The target is a DUF4325 domain-containing protein from Methanosphaera sp. rholeuAM74.

Target sequence: MTIELKIVNYLDEYLISDKMAIALFNQIKNISDEKIIFDFTDVKHITPDFATQYVFIRENMAKNIEEINLTEEQKAIFMIAKIEL

Starting antibody Fv, numbered sequentially along each chain: VH: DVQLQESGPSLVKPSQTLSLTCSVTGDSSTSGLGSWIRKFPGNRLEYMGYVGLLGSTYYNPSLKSRISITRDTSKNQYYLDLNSVTTEDTATYYCANKNLKYWGQGTLVTVSA VL: DIVLTQSPATLSVTPGNSVSLSCRASQSIFDALHWYQQKSHESPRLLIKAASTRLSGIPSRFSGSGSGTDFTLSINSVETEDFGMYFCQQALTRNLTFGGGTKLEIK

The predicted pose of the binder on its target:
């Protein structure tokens, strides 16, 4: 089973802090679906602090997570975070 | 496969700087980056921090004023400097890759007057 | 800091019997928990990643379970090479923390 979740419905248009990344994953911790798709539509900004913590949690979990509708800037921020980890 | 090996002094005097080297061989995708962990007498493990591929660092807040982790990618090495040591810093020091799957053999460092 | 409490501190078992080791986190860490084995004079060995994912080369008698705050490492039919220390480690935040360990020893 796959579920799509729109990020701004769980957080904010501005994804600024590492604590926000932890809060996102805490809100979805009980979802039983095998795959989660996070939809970044309407997200205006993602900081390196958010991206680093998000990627760290994602890589240390078993759940299959995919991101969609990222801007090119947002893709780059996540790629830099992945390289640094 | 990745292989890591710690090197450095086994005895350091209080107030000095503890300096260790981690040499990385094997798969070059993780060369010159990784983590330091230490194990105290009594089996307590403490994560110290890491240095990443682009040179960013993360340090355990309890060590932040005393620790420096640096790298030399041309030598496939990364380094631990822990300043102003006390006898409480006596431990076995390990280097490991960033996901802690591959560990060095560990080196015991004793801090004694 | 996220505190991991392991119990029991020491577990005595006769080879062939099964055991369970407990790790409890001070707050939810989802399934971001790893298990390590450390035998005397060796470095830690990663056994289980993300609560339940056994690494390649780890015997099937090792299994992990749990999520949130309560986690278990199970060893079915303990063998003599299994004796040593077992540590849990949280990977929710970059400030990684380890549990105090459980010593598995021969009865």
């Amino acid at each position: 089973m796959t579920i799509e979740l729109k990020i701004v419905n769980y957080l904010d248009e501005y994804l600024i802090s590492d604590k926000m990344a932890i809060a996102l994953f805490n809100q979805i911790k009980n979802i039983s679906d095998e795959k989660i798709i996070f939809d970044f539509t309407d997200v205006k900004h993602i900081t390196p602090d958010f991206a680093t913590q998000y990627v760290f949690i994602r890589e240390n979990m078993a759940k299959n997570i995919e991101e969609i509708n990222l801007t090119e800037e947002q893709k780059a921020i996540f790629m830099i975070a992945k390289i640094e980890l | 496969d990745v292989q890591l090996q710690e090197s450095g002094p086994s005895l350091v005097k209080p107030s000095q700087t503890l300096s260790l080297t981690c040499s990385v061989t094997g798969d070059s995708s993780t060369s010159g980056l990784g983590s330091w962990i230490r194990k105290f007498p009594g089996n307590r493990l403490e994560y110290m921090g890491y240095v990443g591929l682009l040179g960013s660092t993360y340090y355990n807040p309890s060590l932040k004023s005393r620790i420096s982790i640096t790298r030399d990618t041309s030598k496939n090495q990364y380094y631990l400097d822990l300043n102003s040591v006390t006898t409480e810093d006596t431990a076995t020091y390990y280097c490991a890759n960033k996901n802690l799957k591959y560990w060095g053999q560990g080196t015991l460092v004793t801090v004694s007057a | 800091d996220i505190v991991l409490t392991q119990s029991p501190a020491t577990l005595s078992v006769t080879p062939g019997n099964s055991v369970s080791l407990s790790c409890r986190a001070s707050q939810s860490i989802f399934d971001a928990l790893h298990w390590y084995q450390q035998k005397s004079h060796e470095s830690p060995r990663l056994l289980i990643k993300a609560a339940s994912t056994r690494l390649s080369g780890i015997p099937s008698r090792f299994s992990g379970s749990g999520s949130g705050t309560d986690f278990t490492l199970s060893i079915n039919s303990v063998e003599t090479e299994d004796f040593g220390m077992y540590f849990c480690q949280q990977a929710l935040t970059r400030n990684l923390t380890f549990g105090g360990g459980t010593k598995l020893e021969i009865k």

All structures and effects on binding here are computed estimates, untested by experiment.

The first mutant changes VH leucine 53 to glutamine in CDR-H2, where the leucine rests against the target's Ile83. The predicted verdict on binding is an improvement. Gln53 keeps that contact and adds none, so the gain has no obvious structural explanation, though a polar tip may suit a partly exposed site. This becomes the running best.

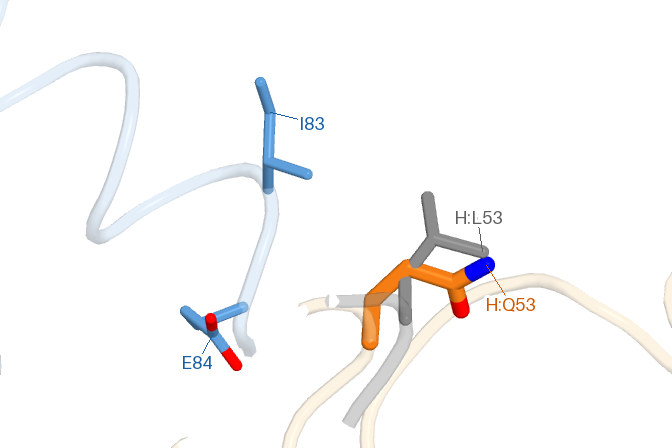
VH leucine 53 to glutamine beside Ile83 and Glu84, with the old side chain gray, the new one orange and target residues blue. Only one of the repeated predictions is pictured each time, with dashes for its possible hydrogen bonds; only those that persist from model to model count as bonds in the text.

Next, VH tyrosine 58 to leucine is paired with VL alanine 32 to leucine. Tyr58 has no lasting hold on the target, while Ala32, in CDR-L1, touches its Asn60. According to the prediction, the pair makes the binder better at holding the target. VL Leu32 reaches Ile57, Asn60 and Met61, and VL Lys49 now meets Asn60 and hydrogen-bonds to the Glu59 backbone, although VH Leu33 loses Leu85. Fuller hydrophobic packing is a plausible cause, but VH Leu58, still out of contact, may contribute. Both substitutions carry forward.

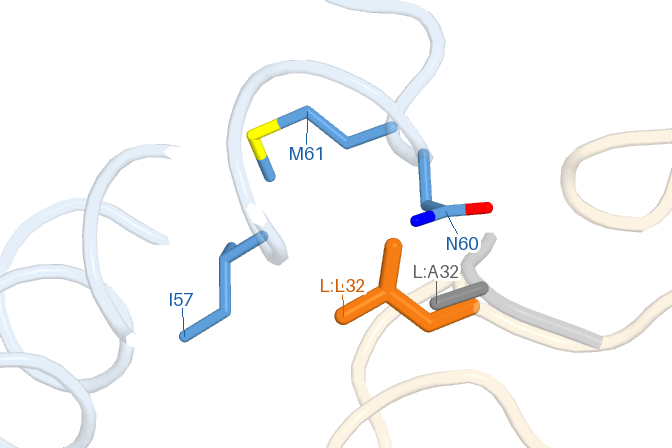
VL alanine 32 to leucine with the target's Ile57, Asn60 and Met61.

VL phenylalanine 30 to tyrosine adds a hydroxyl to a CDR-L1 ring lying against the target's Phe25, Asn26 and Lys29. This mutant is a weaker predicted hit than the running best. Tyr30 hydrogen-bonds to Asn26, and VL Arg94 gains bonds to Asp18 and Gln53, but VL Leu32, Lys49 and Ala50 lose Ile57, Asn60 and Met61, respectively. The polar gains seem to cost packing nearby, and Phe30 stays.

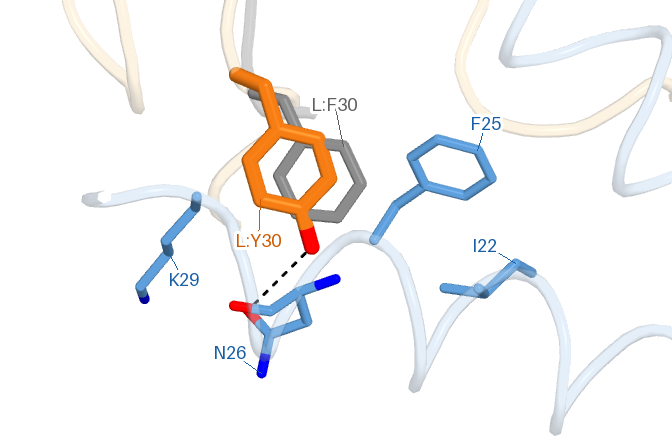
VL phenylalanine 30 to tyrosine with the target's Ile22, Phe25, Asn26 and Lys29.

The next mutant combines VH glycine 52 to aspartate, VH leucine 54 to threonine, VL serine 28 to threonine and VL lysine 49 to arginine. Gly52 grazes the target's Glu84, Leu54 covers Ile83 and Glu84, Ser28 makes no stable contact, and the framework Lys49 holds Glu59 and Asn60. The model registers a large regression and cannot place the binder reliably. An acid beside Glu84 is one suspect, but this mutant cannot apportion blame.

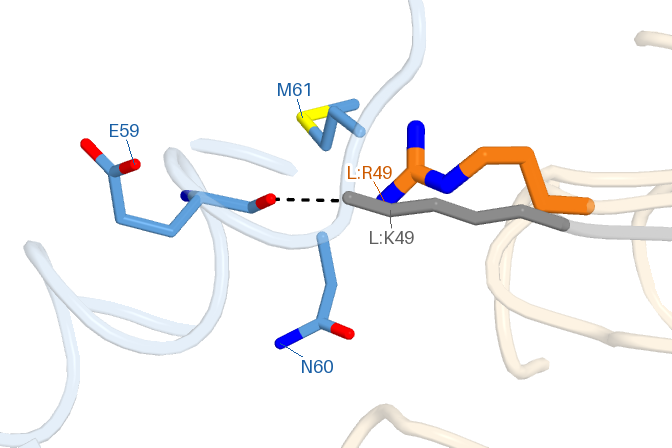
VL lysine 49 to arginine with the target's Glu59, Asn60 and Met61.

VL arginine 94 to phenylalanine alters a CDR-L3 residue that lies along the target's Thr52, Phe56 and Leu85. Predicted binding worsens sharply, with no dependable docking. A rigid ring probably cannot follow arginine's path, and it gives up a positive charge suited to this acidic target.

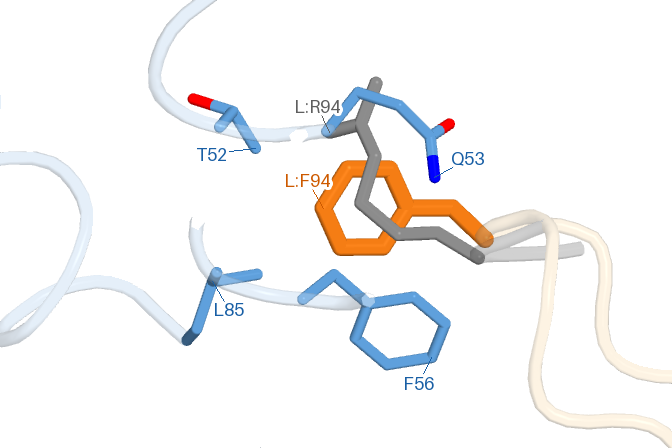
VL arginine 94 to phenylalanine with the target's Thr52, Gln53, Phe56 and Leu85.

With VL leucine 32 to aspartate, the residue replaced is the one against the target's Ile57, Asn60 and Met61. The prediction has this binder holding the target far less well, and its position becomes uncertain. Burying a carboxylate against isoleucine and methionine would likely strip away its water with little in return.

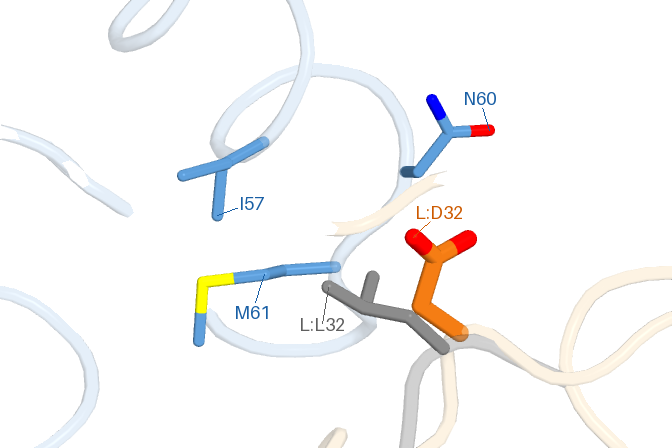
VL leucine 32 to aspartate with the target's Ile57, Asn60 and Met61.

VL leucine 96 to phenylalanine enlarges the CDR-L3 side chain that meets the target's Phe56. It comes out as a much weaker predicted hit than the running best, without a trustworthy complex. Two aromatic rings can pair well, but there may be room here only for the leucine.

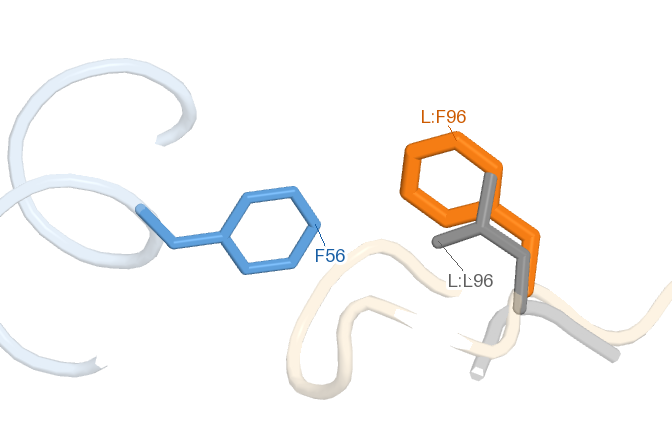
VL leucine 96 to phenylalanine with the target's Phe56.

VH leucine 33 to alanine trims a CDR-H1 residue that no longer makes steady contact. The model records an improvement on the running best. Ala33 makes no steady contact either, so any benefit is presumably indirect, perhaps less crowding among the loops. The alanine is kept.

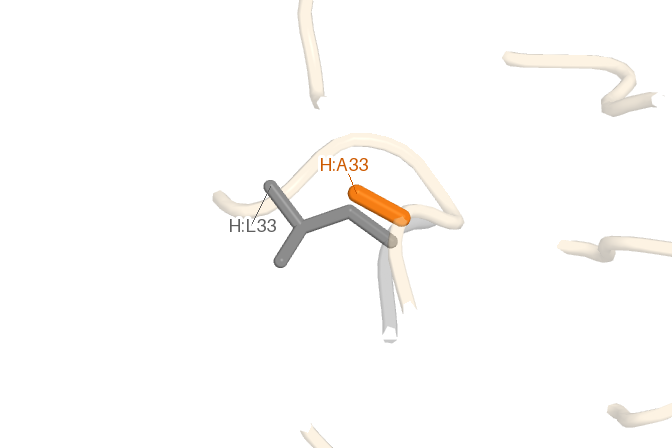
VH leucine 33 to alanine, with no target residue near enough to draw.

Now VH serine 56 to alanine comes with VL phenylalanine 30 to histidine, leucine 32 to methionine and alanine 50 to arginine. Ser56 hydrogen-bonds to the target's Glu84, Phe30 lies on Phe25, Asn26 and Lys29, Leu32 spans Ile57, Asn60 and Met61, and Ala50 touches Met61 and Ala62. The computed verdict is much worse binding. Ala56 loses the hydrogen bonds, His30 trades Phe25 and Asn26 for Met61, Met32 loses Met61, and Arg50 only skims the surface. VL Asp31 and His34 also lose hydrogen bonds. These scattered losses apparently outweigh new CDR-L3 contacts with Asp18, Ile22 and Gln53.

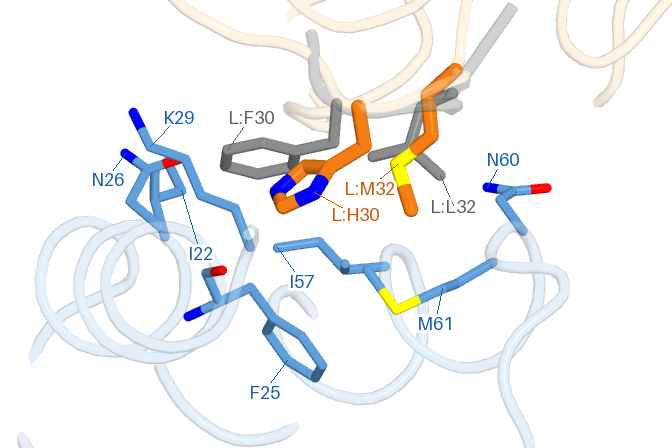
VL phenylalanine 30 to histidine and leucine 32 to methionine with the target's Phe25, Asn26, Lys29, Ile57, Asn60 and Met61.

Another mutant joins VH glycine 34 to tryptophan with VL phenylalanine 30 to tyrosine, leucine 55 to glutamate and threonine 93 to aspartate. Gly34 and Leu55 have no regular partner on the target, Phe30 sits as before, and Thr93 brushes Phe56. By prediction, this binder holds the target far better. Tyr30 hydrogen-bonds to the Phe25 backbone and lies against Phe25, Lys29 and Met61, while Asp93 meets Ile22 despite the like charge of nearby Asp18. VH Gln53 and Ser56 close in on Glu84, Gln53 through a backbone-to-backbone hydrogen bond, although VL Asp31 loses Met61 and Ala62, and Leu32 loses Ile57.

Trp34 and Glu55 remain out of contact but could reshape the loops. Since tyrosine alone was unfavorable, either it depends on its company or the others compensate for it. The whole set enters the running best.

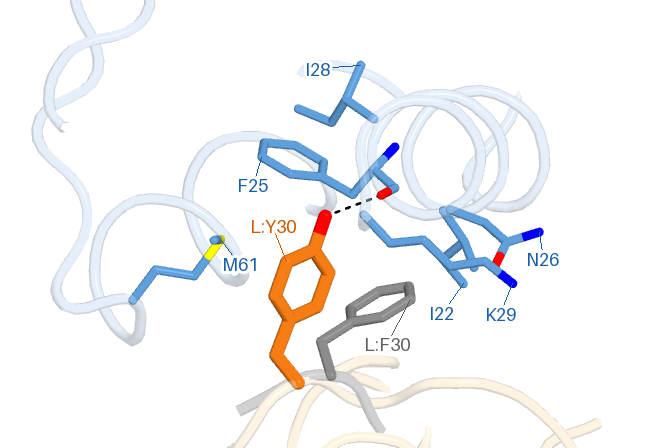
VL phenylalanine 30 to tyrosine with the target's Phe25, Asn26, Lys29 and Met61.

VL alanine 91 to phenylalanine puts a ring into CDR-L3 where a methyl group just reaches the target's Phe56 and Asn60. The result is a far weaker predicted hit, with no well-defined binding mode. The alanine's light contact probably does not signal a cavity large enough for a ring.

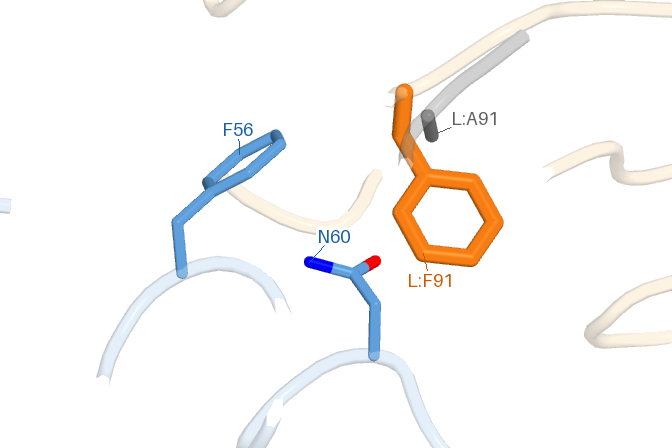
VL alanine 91 to phenylalanine with the target's Phe56 and Asn60.

VH glycine 55 to glutamate changes a CDR-H2 residue in marginal contact with the target's Glu84. The model shows essentially no change from the running best. Glu55 is just as marginal, probably pointing its charge into solvent, and is not adopted.

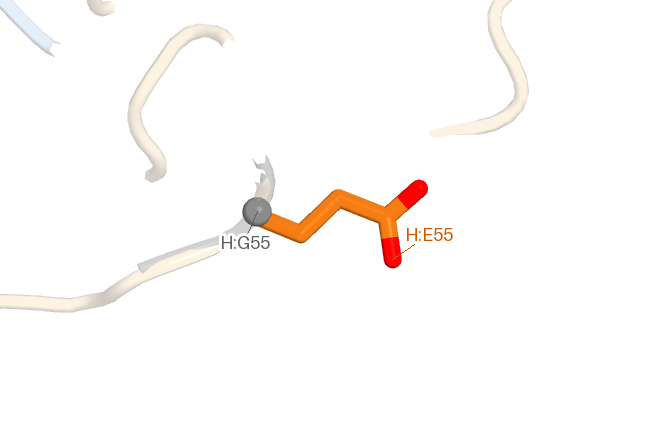
VH glycine 55 to glutamate, with no target residue near enough to draw.

VL aspartate 93 to glutamate lengthens the acid that touches the target's Ile22 near Asp18. Predicted binding is much worse. Glu93 keeps Ile22 and is no longer close to Asp18, but neighboring VL Arg94 loses a salt bridge to Asp49 while gaining a hydrogen bond to Gln53. VH Gln53 and Ser56 also loosen on Glu84. The extra methylene may shift CDR-L3 and, with it, the seating of the Fv.

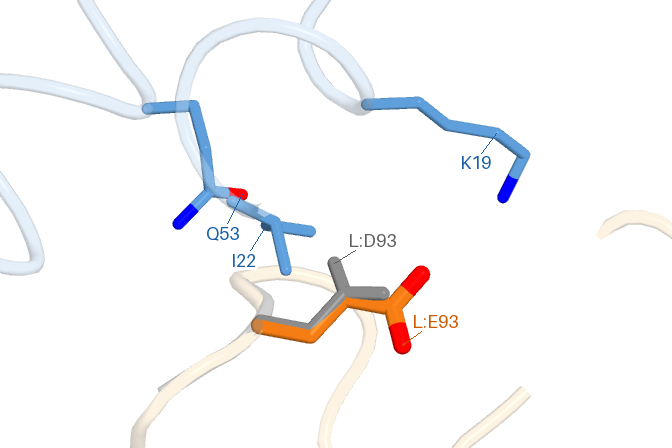
VL aspartate 93 to glutamate with the target's Lys19, Ile22 and Gln53.

VH glycine 32 to leucine and glycine 52 to lysine are then combined with VL serine 28 to tyrosine and leucine 92 to methionine. Gly32 skims the target's Glu84 and Leu85, Gly52 skims Glu84, and Ser28 skims Asn26 and Lys29. Leu92 lies against Ile57, its backbone bonded to Gln53. The prediction makes this binder far worse at holding the target. Lys52 forms a salt bridge with Glu84, Tyr28 meets Lys29, Met92 preserves the leucine's contacts and VH Leu32 stays peripheral. However, VH Gln53 loses Ile83 and its backbone bonds to Glu84, suggesting that added bulk displaces CDR-H2.

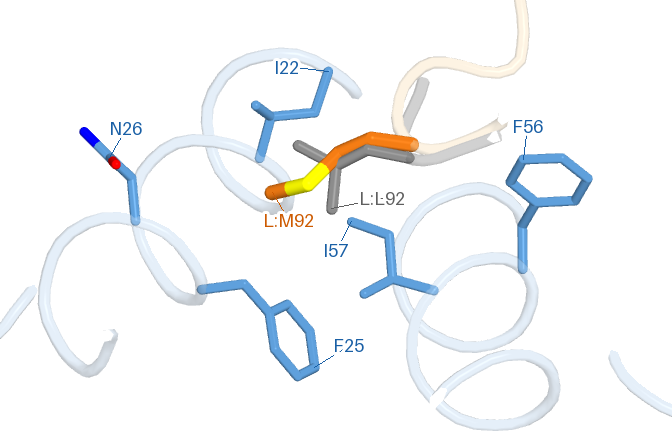
VL leucine 92 to methionine with the target's Ile22, Phe25, Asn26, Phe56 and Ile57.

VH glycine 52 to aspartate now appears alone, at the edge of the target's Glu84. It is a much weaker predicted hit than the running best, and the complex cannot be modeled with confidence. Charge repulsion may contribute, but the lysine-containing mutant also fared badly, so the site may simply need glycine's small size or flexibility.

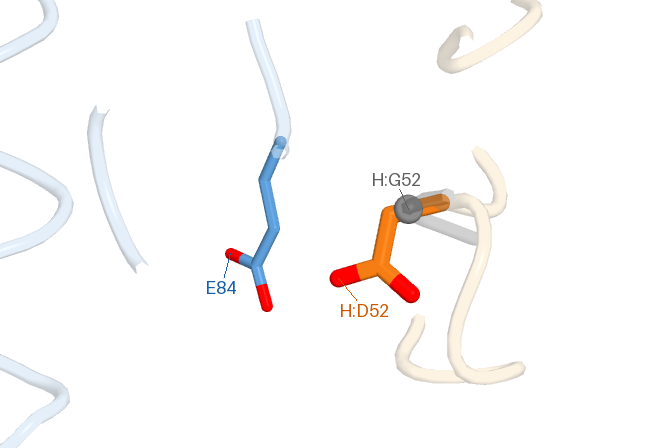
VH glycine 52 to aspartate with the target's Glu84.

VL arginine 94 to glycine removes a side chain that now bridges to the target's Asp18 and Asp49 and runs along Thr52, Gln53 and Phe56. The model returns a large regression, with no reliable placement. Taken with the phenylalanine mutant, this suggests the site needs both arginine's reach and its charge.

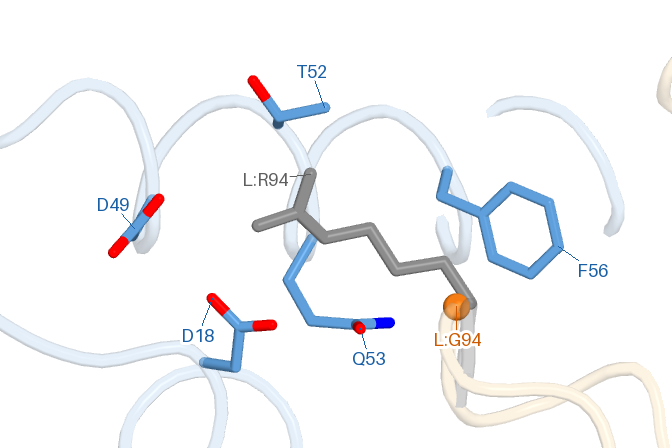
VL arginine 94 to glycine, laid onto the earlier design's pose, with the target's Asp18, Asp49, Thr52, Gln53 and Phe56.

VL serine 28 to glutamate alters a CDR-L1 residue on the fringe of the target's Asn26 and Lys29. Predicted binding holds steady. Glu28 leans against Lys29 without forming a salt bridge, and such an exposed contact is probably worth little. Ser28 stays.

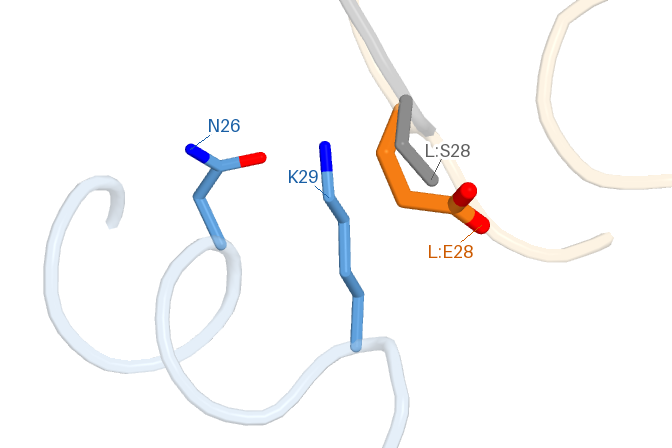
VL serine 28 to glutamate with the target's Asn26 and Lys29.

VH alanine 33 to lysine extends a residue that now lightly touches the target's Glu84 and Leu85. According to the prediction, the binder holds the target less well. Lys33 merely grazes Phe56, Glu84 and Leu85, while VH Gln53 and Ser56 lose backbone bonds to Glu84. Alanine has outperformed both leucine and lysine, so a small residue seems to suit this position.

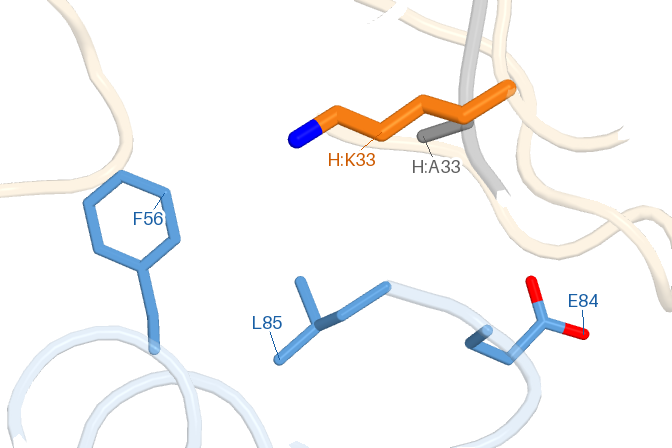
VH alanine 33 to lysine with the target's Phe56, Glu84 and Leu85.

The best design overall carries VH Ala33, Trp34, Gln53 and Leu58 with VL Tyr30, Leu32, Glu55 and Asp93. It is predicted to bind far better than the start, with a confidently modeled interface.

Its sequence is: VH: DVQLQESGPSLVKPSQTLSLTCSVTGDSSTSGAWSWIRKFPGNRLEYMGYVGQLGSTLYNPSLKSRISITRDTSKNQYYLDLNSVTTEDTATYYCANKNLKYWGQGTLVTVSA VL: DIVLTQSPATLSVTPGNSVSLSCRASQSIYDLLHWYQQKSHESPRLLIKAASTRESGIPSRFSGSGSGTDFTLSINSVETEDFGMYFCQQALDRNLTFGGGTKLEIK

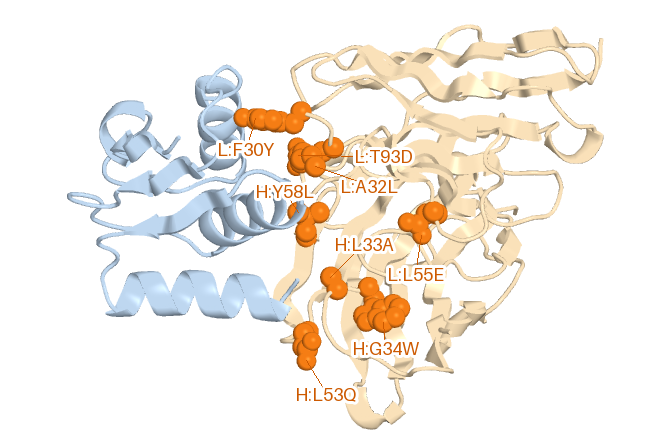
The final complex, with the target pale blue, the binder pale orange and side chains that differ from the start as orange spheres.

On the target's central helix, the predictions favor an arginine at VL 94 that crosses Thr52, Gln53 and Phe56 and pairs with Asp18 and Asp49. Around it they favor leucines at VL 92 and 96 against Ile57 and Phe56, a small residue at VL 91, and aspartate over glutamate at VL 93. The patch formed by Phe25, Lys29, Asn60 and Met61 suits an aromatic ring at VL 30 and an uncharged, aliphatic side chain at VL 32. At the target's C-terminus, they favor VH Gln53, Leu54 and Ser56 gripping the Ile83 and Glu84 segment, largely through backbone hydrogen bonds, with VH Lys98 against Leu85 and small residues at VH 33 and 52. They argue against rings at VL 91, 94 and 96, an acid at VL 32, and new polar contacts that come at the expense of existing packing or the backbone bonds to Glu84.